Student: The target is a DUF3256 family protein from Bacteroidales, possibly just one domain of it. Its sequence is: MKRFFLFLFVCGALLPVQAQKMRDVFAHMPDSVLNLLTEYNRLDCIDFIENGQEAKVRNRLDGFSVLQKLTDNYLKLQLTASTEVEMKLLSGADSLEYIALSKTFSAPAKSSLVSLYTLDWKKLPLERYLKAPAFDAFWKQSASMTPAEADTLAALKQKMDLRLTTASFSDSDESLTFRLQPVQLEKEDSVKVSRQIQPLVYEWNRKQFVLPADKE

The starting nanobody, numbered sequentially rather than by an antibody scheme, is: QVQLVESGGGLVQAGGSLRLSCAVSGRTYRIKVYGWFRQAPGKEREFVATITAVVNTTLYADSVKGRFTISRDTAKNMVFLQMNSLKIEDTALYYCAVKLLSNTGDPRDESNYAYWGQGTQVTVSS

Backbone model:
């Protein structure tokens, strides 16, 4: 009774909100969002994967697309040989939910585009929900870096004029991970860069993606 | 294939309340709209309420607006019709139905619905 009186004010406003399932969100996707797939293609993918079959369909360019993973809140799709798609459902404040989508292109180096949508597939201004990762944020920081090491790092950064990043979701949480792709470098420099860079793991805080270091 | 089973019908006094349930099973990701329809003796089946599958947008017949509420439990694949302030005129066989993604047209038109339940009787007495 006391908990009911306290929660009558809250519970009187809400029934328990059940999160939407990725399978329903994917089925209801407008063709324009992934225009290589028809509605029929998407429904077949869901049918196949939920029956334990390979979820492979012939797409509109007469190639194949494969739904590789489908959970209640995550999807991974090989759209073409050179394009992967991930989707994530995000729980927002005030019973809102969002669809996050990443397309990763290989040409041959990988790069990603991230988009955010409402549940009814209206595109949201990503900049309100994600502060784009800065190039310098990918580089490991060291409190004991010498001036010579700092000069070497600055020289490596100057050599990187093509600054591609990938973005991936997790199937187990609401994180978004960006990775810098060191491309068009001599082998020696590529090894040095790979040792000096780190992934940036954004966490979803029900309103936006944030880096943990930027919380305050 | 989608299967629908209604429950919660019965006898209720005018001014009373009743909650209908519809258990939905099968390929539910194909569903665009869930609907409640009713058929009184000697009358044609008529639209009562609809709710959309993903964003839960609702529509109501004018005769039930403000008295009836359609809702869903997405996790359990249930559709509900809360009926308040019941009138003798609400006496009917109540059907749950689904409109698929492939079915075009007005959600108030019963001909646009692909799968139907067997119905549950609601009888309102004076």
């Amino acid at each position: 009774m006391k908990r009911f009186f306290l929660f009558l004010f809250v519970c009187g406003a809400l029934l328990p909100v059940q999160a939407q399932k990725m399978r329903d969100v994917f089925a209801h996707m407008p063709d324009s969002v992934l225009n290589l797939l028809t509605e029929y293609n998407r429904l077949d993918c869901i049918d196949f994967i939920e029956n334990g079959q390979e979820a492979k369909v012939r797409n509109r360019l007469d190639g194949f697309s494969v739904l590789q993973k489908l959970t209640d809140n995550y999807l991974k799709l090989q759209l073409t040989a050179s394009t992967e798609v991930e989707m994530k459902l995000l729980s927002g404040a005030d019973s809102l939910e969002y669809i996050a989508l990443s397309k990763t292109f290989s040409a041959p180096a990988k790069s990603s585009l991230v988009s955010l949508y409402t549940l009814d597939w209206k595109k949201l201004p990503l900049e309100r929900y994600l502060k784009a990762p800065a190039f310098d944020a990918f580089w490991k920081q060291s409190a004991s870096m010498t001036p010579a090491e700092a000069d070497t790092l600055a020289a490596l950064k100057q050599k990187m004029d093509l600054r591609l990043t990938t973005a991936s979701f997790s199937d187990s949480d609401e994180s978004l991970t960006f990775r810098l792709q060191p491309v068009q470098l001599e082998k020696e420099d590529s090894v040095k860069v790979s040792r000096q860079i780190q992934p940036l793991v954004y966490e979803w805080n029900r309103k936006q993606f944030v880096l943990p270091a930027d919380k305050e | 294939q989608v299967q629908l089973v209604e429950s919660g019908g019965g006898l209720v006094q005018a001014g009373g309340s009743l909650r209908l349930s519809c258990a939905v099973s099968g390929r539910t990701y194909r569903i665009k709209v869930y609907g409640w329809f009713r058929q009184a003796p000697g009358k044609e089946r008529e639209f009562v309420a609809t709710i959309t599958a993903v964003v839960n947008t609702t529509l109501y017949a004018d005769s039930v607006k403000g008295r009836f509420t359609i809702s869903r439990d997405t996790a359990k694949n249930m559709v509900f019709l809360q009926m308040n302030s019941l009138k003798i005129e609400d006496t009917a066989l109540y059907y749950c139905a689904v409109k698929l993604l492939s079915n075009t047209g007005d959600p108030r038109d019963e001909s646009n619905y692909a799968y139907w339940g067997q119905g549950t009787q609601v009888t309102v007495s004076s």

Where does it sit?

Tutor: Mainly on helical target residues R23 to H28 and E39 to E50, flanked by loops at Q18 to Q20 and L119 to D120. All structures and binding effects here are computed, with no experimental measurement behind them.

Student: The opening round is V54R/N56R in the binder's CDR2. V54 rests against target H28 and hydrogen-bonds to Q20 through its backbone, while N56 grazes Q20. What happens?

Tutor: Predicted affinity is lower, so the starting design remains the parent sequence. The variant cannot be placed reliably, leaving its contacts unknown. Two long, positive side chains may fit poorly here, but their effects cannot be separated.

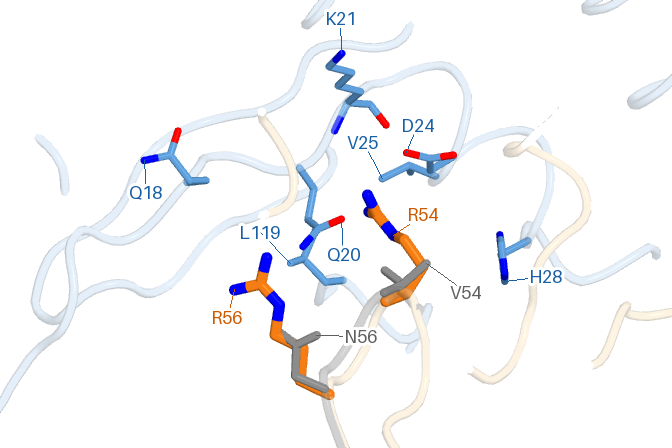
V54R/N56R overlaid on the parent's pose near Q20, D24 and H28, with old side chains gray, new ones orange and target residues blue. Only one of the repeated predictions is pictured each time, with dashes for its possible hydrogen bonds; the text goes by what most predictions agree on, which may be fewer bonds.

Student: What about R30N in CDR1? The arginine lies against target L43 and forms a salt bridge with D47.

Tutor: This is expected to be a weaker binder, and its position on the target is uncertain. Asparagine is short and neutral, so it probably offers neither arginine's reach along L43 nor its attraction to D47.

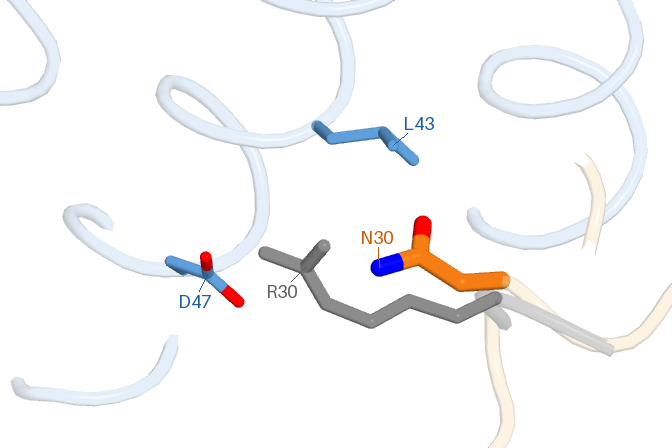
R30N overlaid on the parent's pose beside target L43 and D47.

Student: And A53Y? This CDR2 alanine only brushes target Q20 and H28.

Tutor: It ranks lower, with no dependable binding geometry. There may be too little room for an aromatic ring.

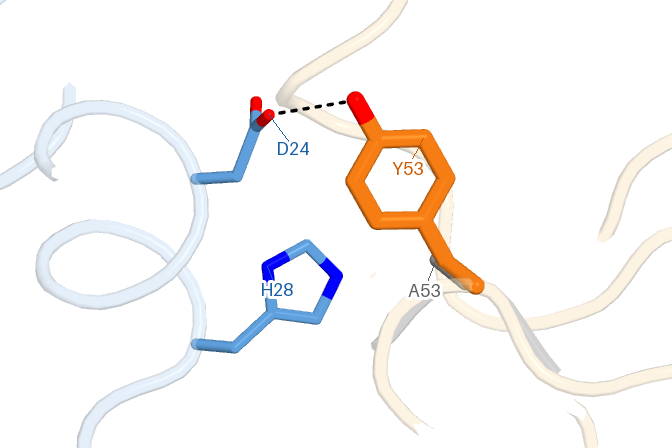
A53Y with target D24 and H28.

Student: Next is Y29I/I31L in CDR1. Y29 nestles against target R23, L43, I46 and D47, hydrogen-bonding to D47, and I31's backbone hydrogen-bonds to H28.

Tutor: The pair is computed to be unfavorable, and no clear pose emerges. Isoleucine lacks tyrosine's broad ring and hydroxyl, a plausible cost, though I31L could also contribute.

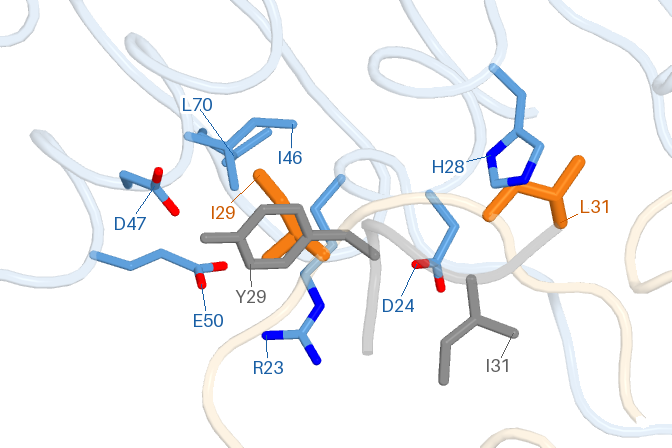
Y29I/I31L overlaid on the parent's pose near target R23, H28, I46 and D47.

Student: How does L101T fare? This CDR3 leucine presses against target A27 and H28.

Tutor: It is predicted to be damaging, and the placement is unreliable. Smaller and more polar, threonine would probably cover that patch less well.

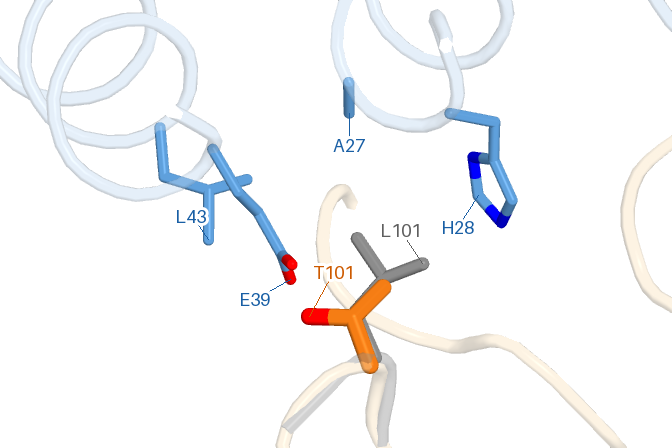
L101T overlaid on the parent's pose near target A27, H28, E39 and L43.

Student: Then comes V33N in CDR1, where the valine makes no lasting contact with the target.

Tutor: Predicted affinity is higher, and this variant becomes the parent sequence. Asparagine makes no lasting contact either, so the interface does not explain the gain. An effect on loop shape is one possibility.

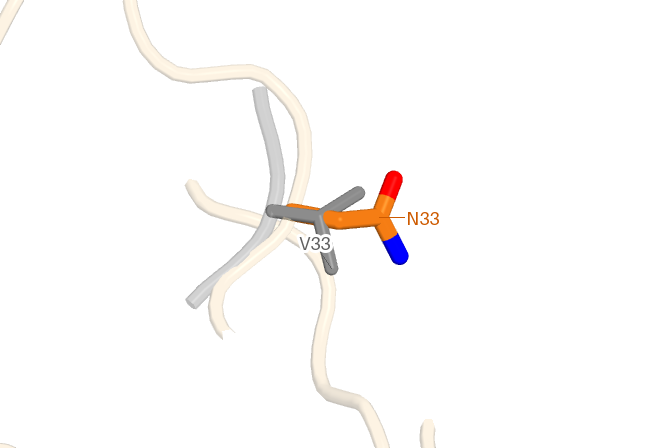
V33N, with no target residue close enough to be drawn.

Student: What does T28W do? In this parent sequence, the CDR1 threonine just skims target R23.

Tutor: It ranks far lower, with no trustworthy pose. Tryptophan may be too bulky beside R23, or may distort the loop carrying Y29.

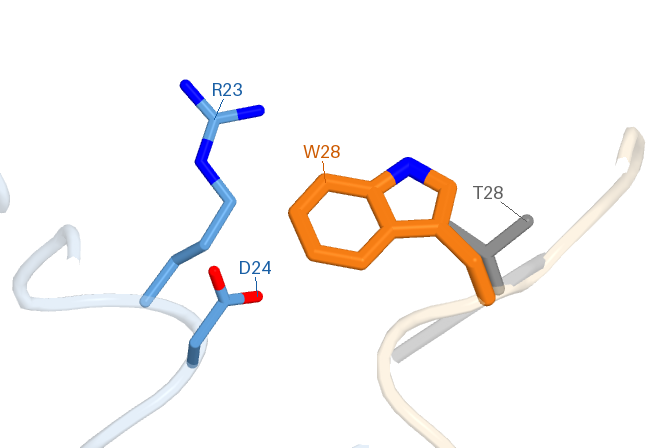
T28W with target R23 and D24.

Student: And R108E/A114G in CDR3? Neither original residue touches the target consistently.

Tutor: This is expected to be a much stronger binder, and both substitutions join V33N in the parent sequence. The new residues also lack consistent target contacts. The charge reversal or glycine's flexibility might help CDR3 settle, but that is conjecture, and neither can be credited alone.

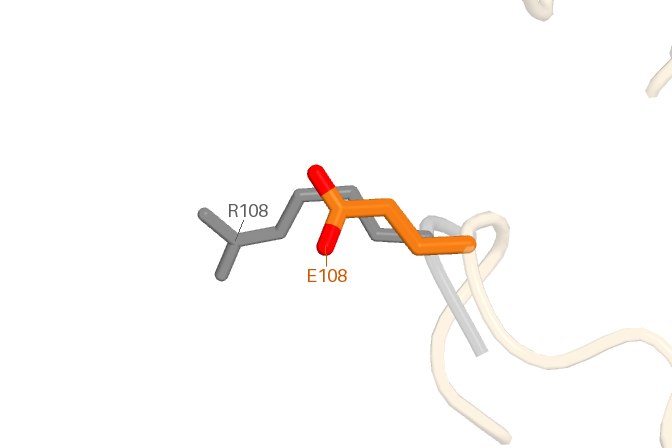
R108E, with no target residue near enough to show.

Student: Now A53G, with the alanine lightly touching target H28.

Tutor: Predicted affinity is far lower. Glycine grazes Q20 instead, a shift too small to explain the drop. Losing the methyl group may loosen CDR2. Since tyrosine also ranks lower, the position seems to need a small side chain that still restrains the backbone.

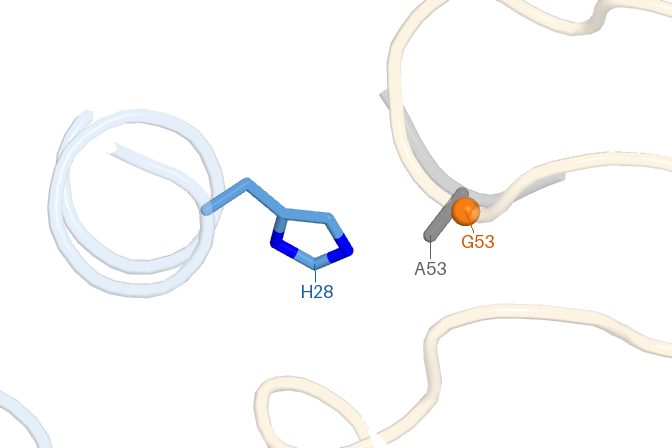
A53G beside target H28.

Student: What about S102P? The CDR3 serine has only a faint contact with target E39.

Tutor: It is computed to be unfavorable. Proline brushes both E39 and Y40, and binder L101 gains contact with E39, so added contacts do not account for the result. Proline's rigid ring may force a less suitable loop shape.

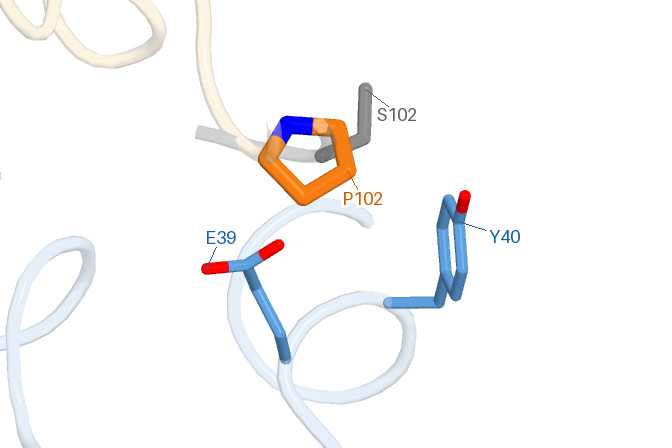
S102P with target E39 and Y40.

Student: N33V/S111N restores the CDR1 valine and alters CDR3. Neither N33 nor S111 stays in contact with the target.

Tutor: The pair is predicted to be highly damaging, and its docking is uncertain. That agrees with the earlier preference for N33, although S111N may share responsibility.

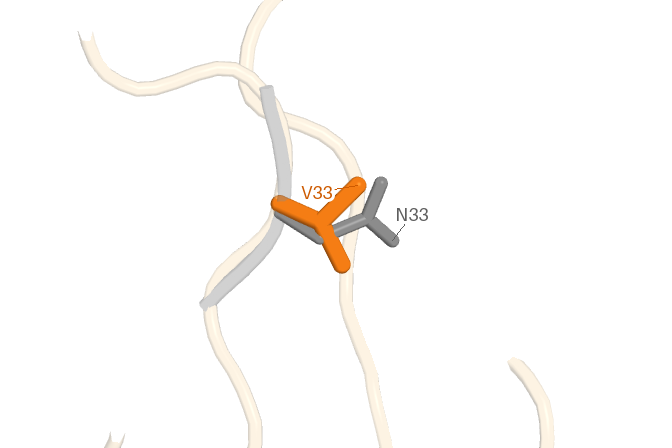
N33V overlaid on the parent's pose, with no target residue within drawing range.

Student: How about L101F, replacing the leucine that lies on target A27 and H28?

Tutor: It ranks far lower. Phenylalanine keeps both contacts and also reaches E39 and L43, but the larger ring may strain the fit. Together with the threonine result, this suggests a preference for a medium-sized aliphatic side chain.

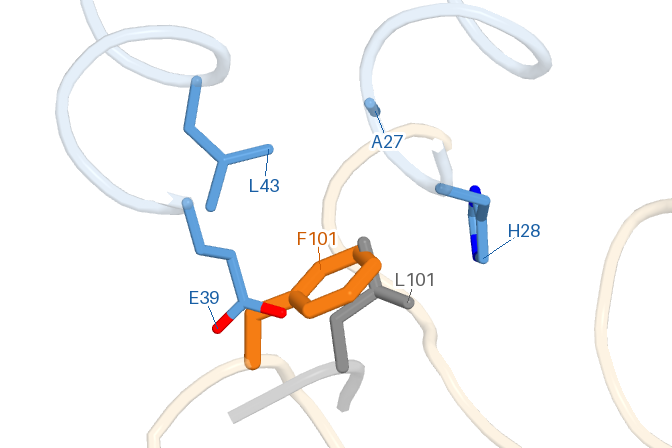
L101F among target A27, H28, E39 and L43.

Student: Next, R27L/Y29R in CDR1. Binder R27 forms a salt bridge with target D47, while Y29 hydrogen-bonds to D47 and also lies against R23, L43 and I46.

Tutor: This is expected to be a much weaker binder, with no convincing placement. Leucine cannot form the salt bridge, and arginine at 29 would bring positive charge near target R23 while giving up the ring. Either could matter.

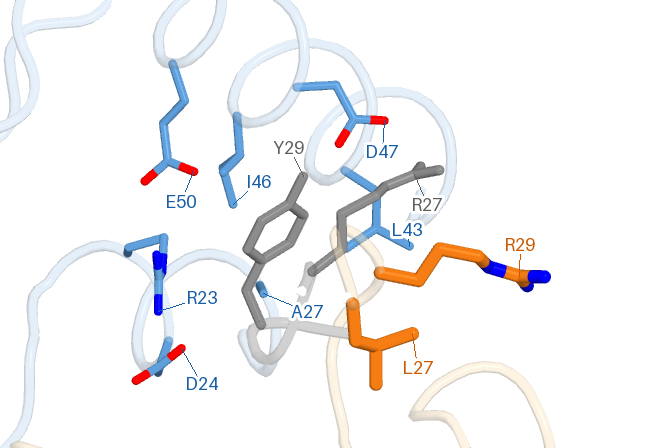
R27L/Y29R overlaid on the parent's pose near target R23, L43, I46 and D47.

Student: And T28W on the current parent sequence, where the threonine hydrogen-bonds to target R23?

Tutor: Again predicted affinity is far lower and the pose is unresolved. Losing that bond may contribute, but excess bulk would explain both T28W results.

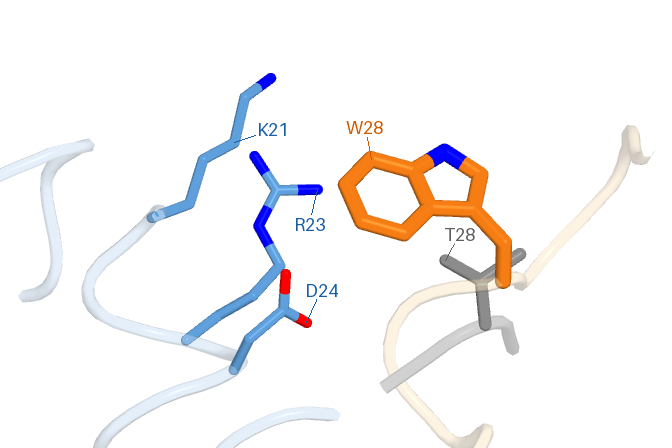
T28W with target K21, R23 and D24.

Student: Which design comes out best overall?

Tutor: V33N/R108E/A114G, which ranks far higher than the start and has a confidently predicted interface. Its sequence is: QVQLVESGGGLVQAGGSLRLSCAVSGRTYRIKNYGWFRQAPGKEREFVATITAVVNTTLYADSVKGRFTISRDTAKNMVFLQMNSLKIEDTALYYCAVKLLSNTGDPEDESNYGYWGQGTQVTVSS

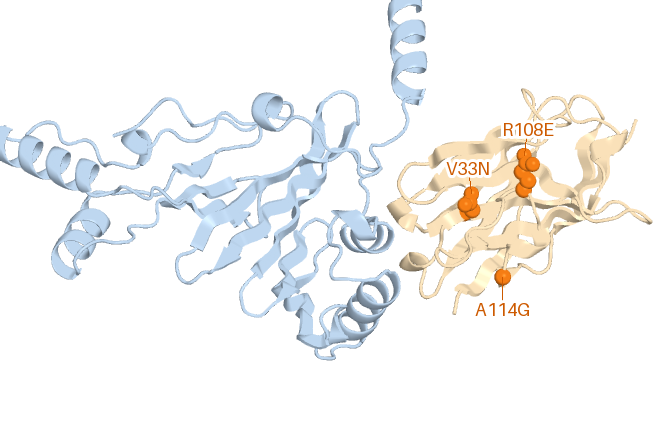
The final complex, with the target pale blue, the binder pale orange and side chains differing from the start as orange spheres.

Student: So what does this target want from a binder?

Tutor: The predictions favor an interface led by CDR1. Binder Y29 supplies a ring against target R23, L43 and I46, plus a hydrogen bond to D47, although it is never substituted alone. Positive R27 pairs with D47, and small, polar T28 hydrogen-bonds to R23. Long R30 lies along L43, though its salt bridge is absent from the final model.

Around target H28, binder I31 provides a backbone hydrogen bond, while aliphatic V54 and L101 also cover D24 and A27, respectively. At the edges, binder V55 meets L119 and D120, and the backbone of framework T74 bonds to Q18.

Away from the contacts, the predictions favor N33 and the E108/G114 pair. They disfavor large rings at 28, 53 and 101, glycine at 53, threonine at 101, asparagine at 30, proline at 102 and paired arginines at 54 and 56. Here, touching more of the target does not by itself raise predicted affinity.